Designing a nanobody against the ribonuclease VapC

This site on the ribonuclease VapC from Phyllobacteriaceae mixes greasy helical side chains with acidic ones and exposed backbone. A binder must cover the nonpolar surface while giving the nearby polar groups partners to replace the water they lose. All structures and outcomes here are predictions from modeled complexes, not measurements.

Target sequence: MSVVVDCSVTLSWYLDDETEPLSILIEDHVAEHGAVIPFHWHAEMANGLLMAVRRGRIAYGFIRRAFAQFEELTIVIDDESRHAAKDAAISLGQEHRLSVYDALYLETAMRRGLPLATFDKALQRAAQVAGVPIFQSANP

Starting nanobody: DVQLQASGGGSVQAGGSLRLSCVASQNISSLYNVGWYRQVPGSQRERVALIKRGLTIYAGSVEGRFTISRDNAKNSIYLQMNNLKPEDSAVYYCRAVGLDDYWGQGTQVTVSS

Co-folded model of the target and the binder:
Amino acid sequence: MSVVVDCSVTLSWYLDDETEPLSILIEDHVAEHGAVIPFHWHAEMANGLLMAVRRGRIAYGFIRRAFAQFEELTIVIDDESRHAAKDAAISLGQEHRLSVYDALYLETAMRRGLPLATFDKALQRAAQVAGVPIFQSANP
Amino acid sequence: DVQLQASGGGSVQAGGSLRLSCVASQNISSLYNVGWYRQVPGSQRERVALIKRGLTIYAGSVEGRFTISRDNAKNSIYLQMNNLKPEDSAVYYCRAVGLDDYWGQGTQVTVSS
Repeated sequence: MSVVVDCSVTLSWYLDDETEPLSILIEDHVAEHGAVIPFHWHAEMANGLLMAVRRGRIAYGFIRRAFAQFEELTIVIDDESRHAAKDAAISLGQEHRLSVYDALYLETAMRRGLPLATFDKALQRAAQVAGVPIFQSANP
Repeated sequence: DVQLQASGGGSVQAGGSLRLSCVASQNISSLYNVGWYRQVPGSQRERVALIKRGLTIYAGSVEGRFTISRDNAKNSIYLQMNNLKPEDSAVYYCRAVGLDDYWGQGTQVTVSS
């Protein structure tokens, strides 16, 4: 079964160690079953990697290599999220006190009937309220 | 349980080279990410280099000067440090992380101007 992933997860594959066991499990699941991303994921991912370069955590040249690795995975862009950005995502953002950027991950998971993988606690809480399953480490 | 033993630190003048070694007590699966971290007293530990799924990742301050490698036959992880600068002075720690998280004890690197 595929999964919706946000940048807190996909950036963790390269930048941070705080959630490393779950991060590794999600990465393995995505490698086997694929993932779905809303339309804005590429911009968020690129910005996160660029900020990491500015903070000295990675070298500039690594950004190209990171995206090349993502192209080897079965990651599907959800084109309908473009429309959600000016509609359902705004309503979800208001209801759950999320940014529109975070609400897009929730909206995409809801509309596709897929679980959401995120390390963002506010997004996790919103997903629980909305009845969207959160990808879990306890049952791999 | 995996134990990591780091060695190879020492004192060197700026522009010099050192090679750090980290030996694991048992075979580390290629699925483990392996890396080197460093810490200056009073600061948080920072990642210097990592090998992940065959991809090497370097901190911007060390790219082009440092090279991480692993030798699975020897259960070893290496950090070749060239053109060392005083700001590279730190305690260096090796790490192996997968479903479990293992750290070596540190090895001190001191670079004098």

Numbering runs sequentially along each chain, not by an antibody scheme. Mutations are always in the binder, and each variant is built on, and compared with, the best design so far.

What does N33R+I57N+L99G do? In the binder, Asn33 grazes target Ile24, Ile57 rests on target Tyr14 and Phe62, and Leu99 lies against target Leu25.

Result: The variant ranks far worse, with no reliable binding pose. Removing nonpolar side chains from both CDR2 and CDR3 may be responsible, though no mutation is tested alone.

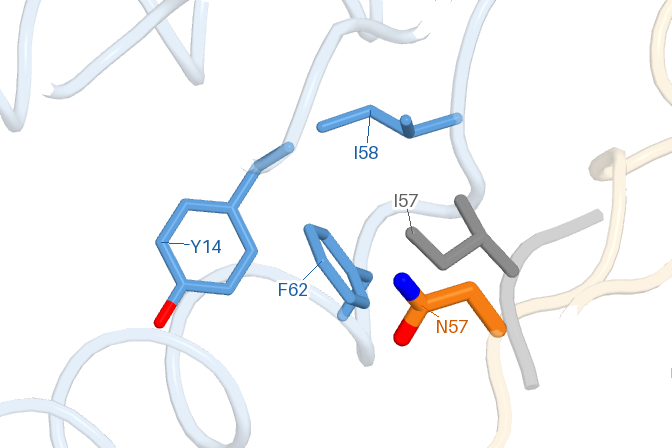
I57N near target Tyr14, Ile58 and Phe62, with the old side chain gray, the new one orange and the target blue. The close-ups each come from a single predicted structure, whose polar contacts are dashed; a bond that most other predictions lack is treated as absent in the text.

How does K52H fare? Lys52 in CDR2 packs against target Trp13, hydrogen-bonds to its backbone and forms a salt bridge with target Glu27.

Result: The ranking is essentially unchanged, so the starting design stays. His52 touches target Trp13, Tyr14 and Glu27 and hydrogen-bonds to Glu27, while binder Tyr32 picks up target Ile24 and Asp28. These gains may offset the lost salt bridge and backbone bond.

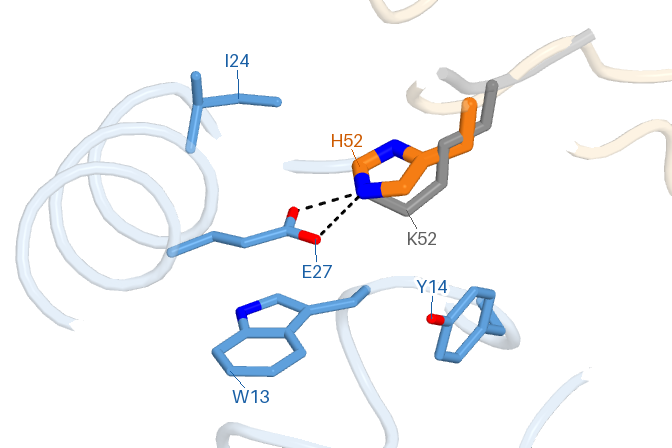
K52H with target Trp13, Tyr14, Ile24 and Glu27.

What about L31K+T56P+G98Y? Leu31 has no lasting contact, Thr56 brushes target Phe62 and Arg65, and Gly98 in CDR3 skims target Pro21 and Ile24.

Result: A large predicted gain makes this the best design so far. Tyr98 packs against target Ile24 and Asp28 and hydrogen-bonds to Asp28. Lys31 and Pro56 contribute little contact, so the tyrosine is the likeliest cause, although it is not isolated here.

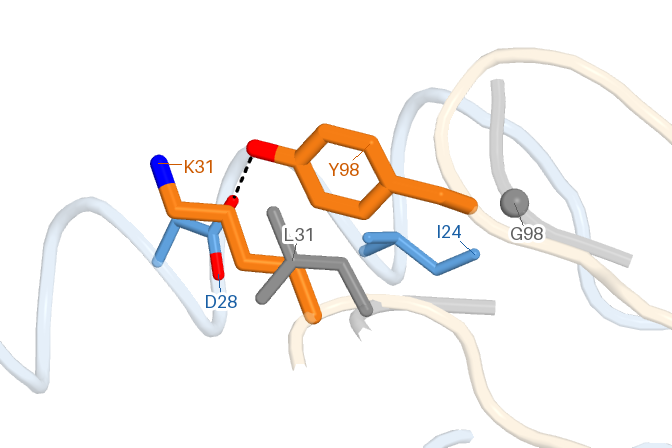
G98Y and L31K, with target Ile24 and Asp28.

What does K52H do in this background? Lys52 now touches target Tyr14 as well as Trp13 and Glu27.

Result: It ranks better and is carried forward. His52 keeps the packing and the bond to the Trp13 backbone, trading the Glu27 salt bridge for a hydrogen bond. Such similar contacts do not explain the gain, but a mutation's value evidently can depend on the rest of the binder.

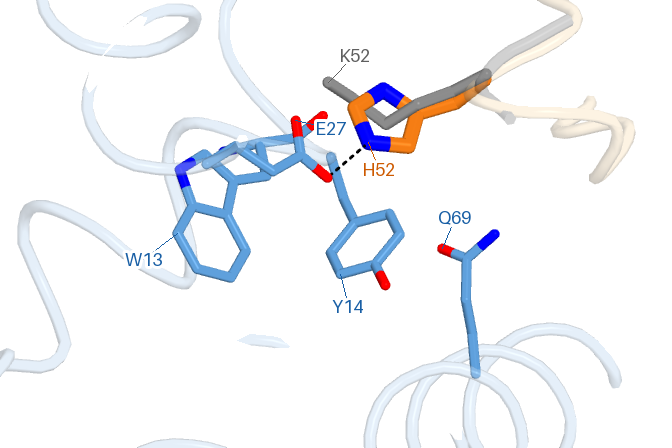
K52H with target Trp13, Tyr14, Glu27 and Gln69.

Next, what comes of H52R+Y58D+R95V? His52 links target Trp13, Tyr14 and Glu27, Tyr58 pairs backbone to backbone with target Ala59, and Arg95 bonds to the backbone of target Asp17.

Result: The predicted loss is large, and no convincing complex emerges. Valine cannot replace arginine's side-chain hydrogen bond, but any of the three mutations could be at fault.

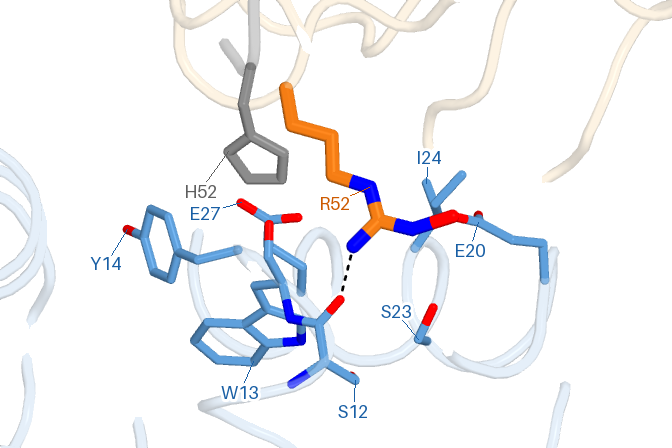
H52R amid target residues including Trp13, Tyr14 and Glu27.

Where does P56T+Y98G+D101E lead? Pro56 grazes target Phe62, Tyr98 engages target Ile24 and Asp28, and Asp101 has no regular partner.

Result: This variant ranks far worse. Gly98 loses the Asp28 bond and only skims the surface, and binder Leu99 stops packing against target Pro21 and Ile24. Contacts at the other two positions hardly change, again pointing to the tyrosine.

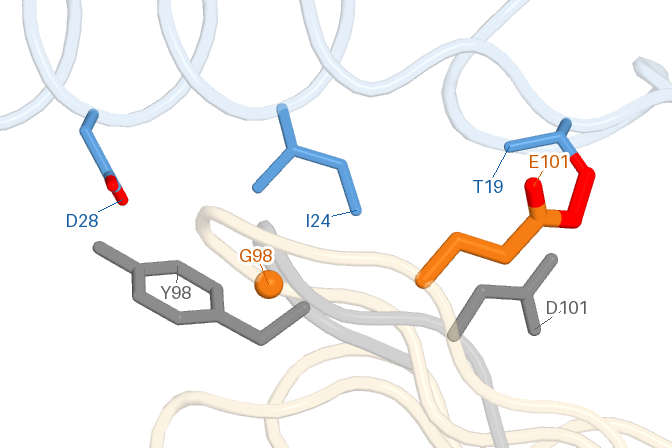
Y98G and D101E, with target Thr19, Ile24 and Asp28.

What happens with Y98F, which removes only the hydroxyl from the residue touching target Ile24 and Asp28?

Result: It ranks worse. Phe98 still covers Ile24 but cannot hydrogen-bond to Asp28, and binder Leu55, Ile57 and Leu99 each lose some packing. The hydroxyl seems to help seat the wider interface.

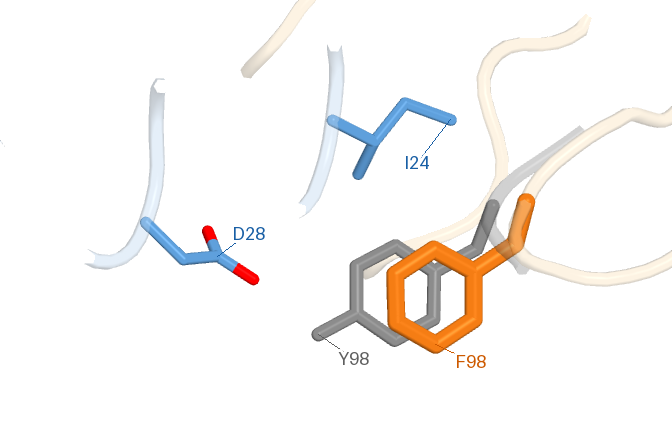
Y98F beside target Ile24 and Asp28.

And I57V? Ile57 in CDR2 sits against target Tyr14, Ile58 and Phe62.

Result: The outcome is a predicted loss. Val57 keeps Ile58 and Phe62 but misses Tyr14, and binder Arg95 and Leu99 also shed contacts. Being one carbon smaller, valine probably underfills this nonpolar patch.

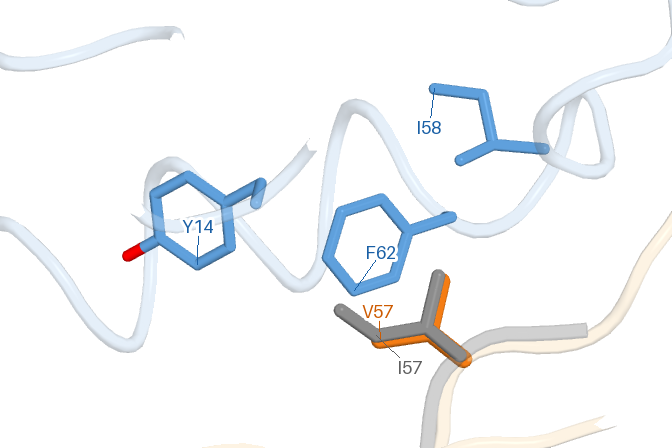
I57V with target Tyr14, Ile58 and Phe62.

How does L55R+Y98R+L99Q compare? Leu55 lies on target Phe62, Arg65 and Gln69, Tyr98 on target Ile24 and Asp28, and Leu99 on target Pro21, Ile24 and Leu25.

Result: It ranks far worse and finds no dependable pose. Polar side chains probably suit these greasy surfaces poorly, and Arg55 may repel target Arg65, but the effects cannot be separated.

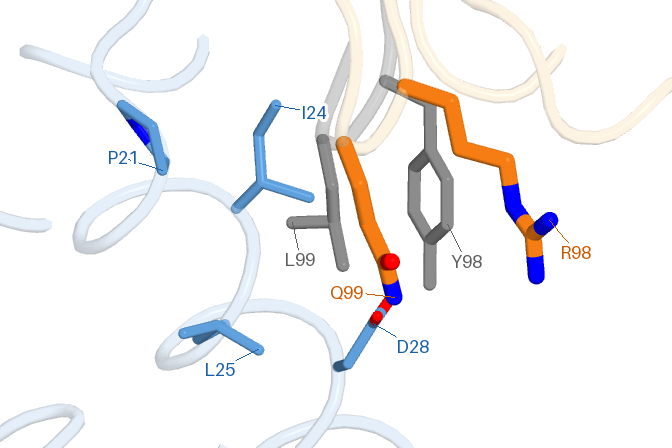
L99Q and Y98R laid onto the earlier design's pose, with target Pro21, Ile24, Leu25 and Asp28.

What follows from R53S+I57M+V97I? Arg53 forms salt bridges with target Glu27 and Asp28, Ile57 occupies the patch around target Phe62, and Val97 brushes target Thr19 and Ile24.

Result: A large predicted loss follows. Ser53 hydrogen-bonds to target Glu27 and, through its backbone, Gln69, but the salt bridges are gone. Met57 misses target Ile58, and Ile97 adds nothing. Lost charge pairing and poorer packing may both count.

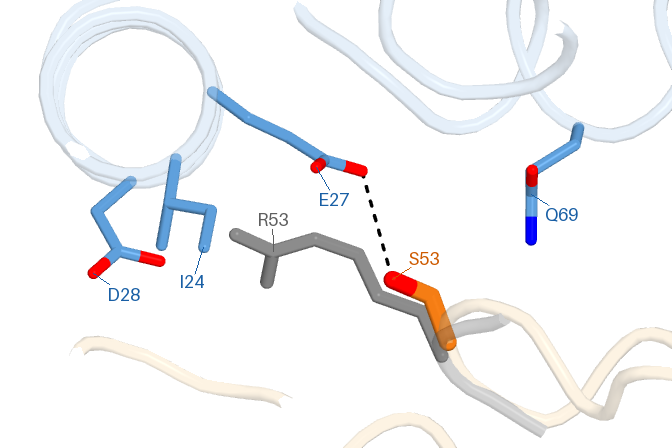
R53S with target Ile24, Glu27, Asp28 and Gln69.

What is the effect of I28L+Y98D+D100G? Of these binder residues, only Tyr98 holds steady contacts, with target Ile24 and Asp28.

Result: The variant ranks worse. Asp98 scarcely reaches Ile24, binder Leu99 loses that residue too, and the other new side chains stay out of contact. A short acid is probably a poor neighbor for target Asp28.

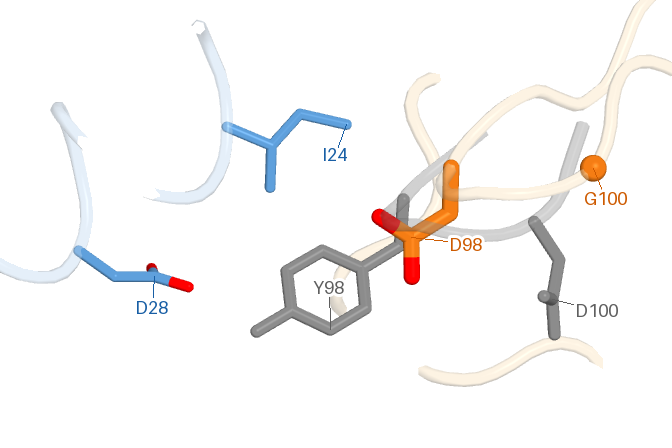
Y98D and D100G, with target Ile24 and Asp28.

How about N33S+V97F+D100S? Val97 lightly touches target Thr19 and Ile24, while Asn33 and Asp100 have no stable partners.

Result: This ranks better and becomes the best design so far. Phe97 packs against Thr19, and binder His52 shifts its packing from target Trp13 to Glu27. Neither serine makes steady contact. The larger ring may help, as may removing a negative charge near an acidic surface.

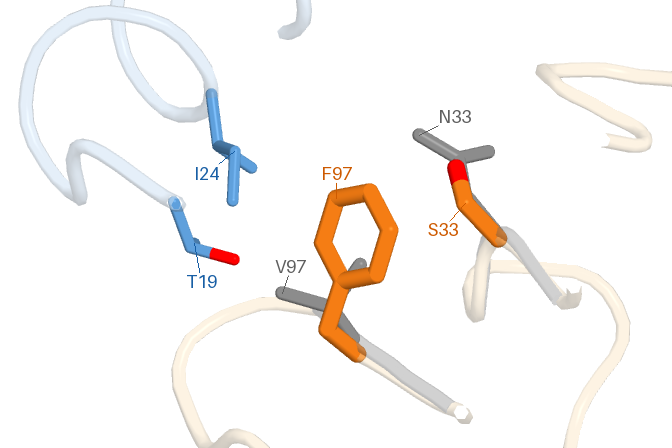
V97F and N33S, with target Thr19 and Ile24.

What does Y98I bring? Tyr98 lies across target Ile24 and Asp28, hydrogen-bonding to the latter.

Result: It ranks far worse, without a credible pose. Isoleucine has neither ring nor hydroxyl, suggesting that nonpolar bulk alone is insufficient here.

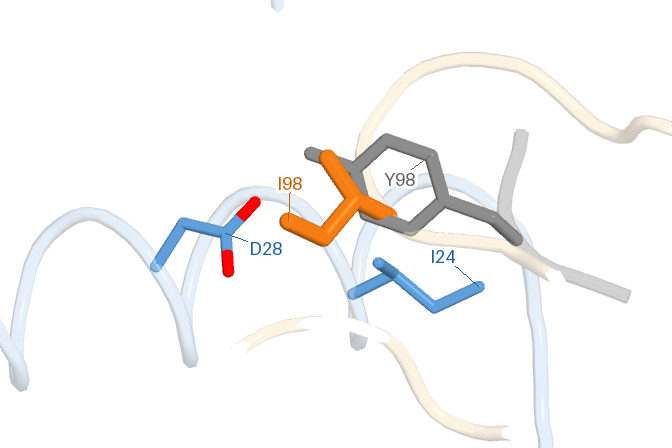
Y98I near target Ile24 and Asp28.

How does H52S turn out? His52 packs against target Tyr14 and Glu27, and bonds to Glu27 and the Trp13 backbone.

Result: The predicted loss is large, with no settled pose. Serine is probably too short to span the partners that histidine and lysine both reach.

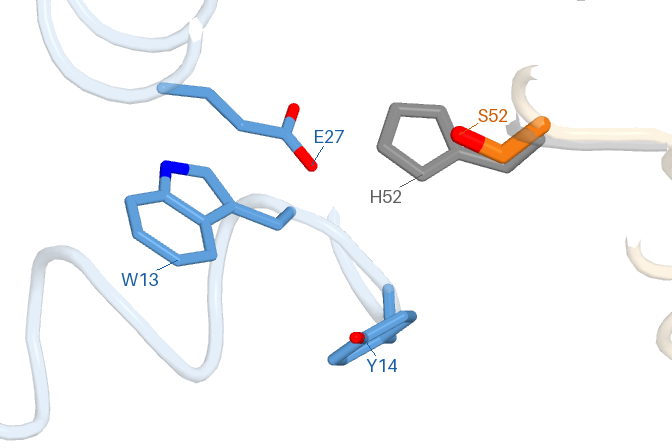
H52S laid onto the earlier design's pose, with target Trp13, Tyr14 and Glu27.

What does Y98R do alone, replacing the ring that meets target Ile24 and Asp28?

Result: It ranks far worse, even though Arg98 packs against Ile24 and forms a salt bridge with Asp28. The contacts do not explain so large a drop; perhaps a flexible chain fits less well than a rigid ring.

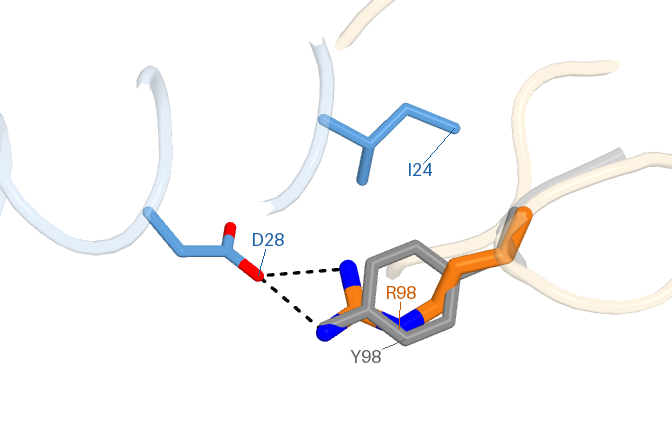
Y98R beside target Ile24 and Asp28.

The best design overall carries L31K+N33S+K52H+T56P+V97F+G98Y+D100S. It ranks far better than the start, and its interface is predicted with confidence.

Final sequence: DVQLQASGGGSVQAGGSLRLSCVASQNISSKYSVGWYRQVPGSQRERVALIHRGLPIYAGSVEGRFTISRDNAKNSIYLQMNNLKPEDSAVYYCRAFYLSDYWGQGTQVTVSS

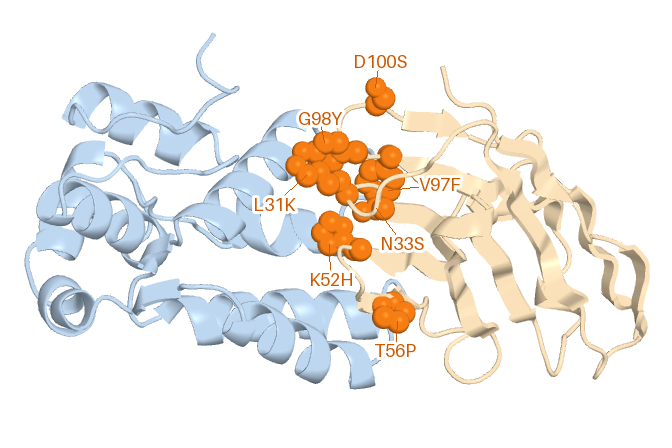
The final complex, with the target pale blue, the binder pale orange and side chains that differ from the start as orange spheres.

So what does this target want? The predictions favor tyrosine at binder position 98, with its ring on target Ile24 and its hydroxyl at Asp28. They also favor histidine at 52, between the target's Trp13 backbone and Glu27, and isoleucine at 57, against target Tyr14, Ile58 and Phe62.

Mutations made only in combination give weaker support for Arg53 facing target Glu27 and Asp28, Leu55 and Leu99 on nonpolar patches, Phe97 on target Thr19, and Arg95 at target Asp17 and Thr19. Binder Arg47, Tyr58 and Gly60 add hydrogen bonds to the target's backbone. The predictions argue against shrinking positions 52 or 57, making the packing residues polar, or swapping Tyr98 for any alternative tried, even one offering a salt bridge.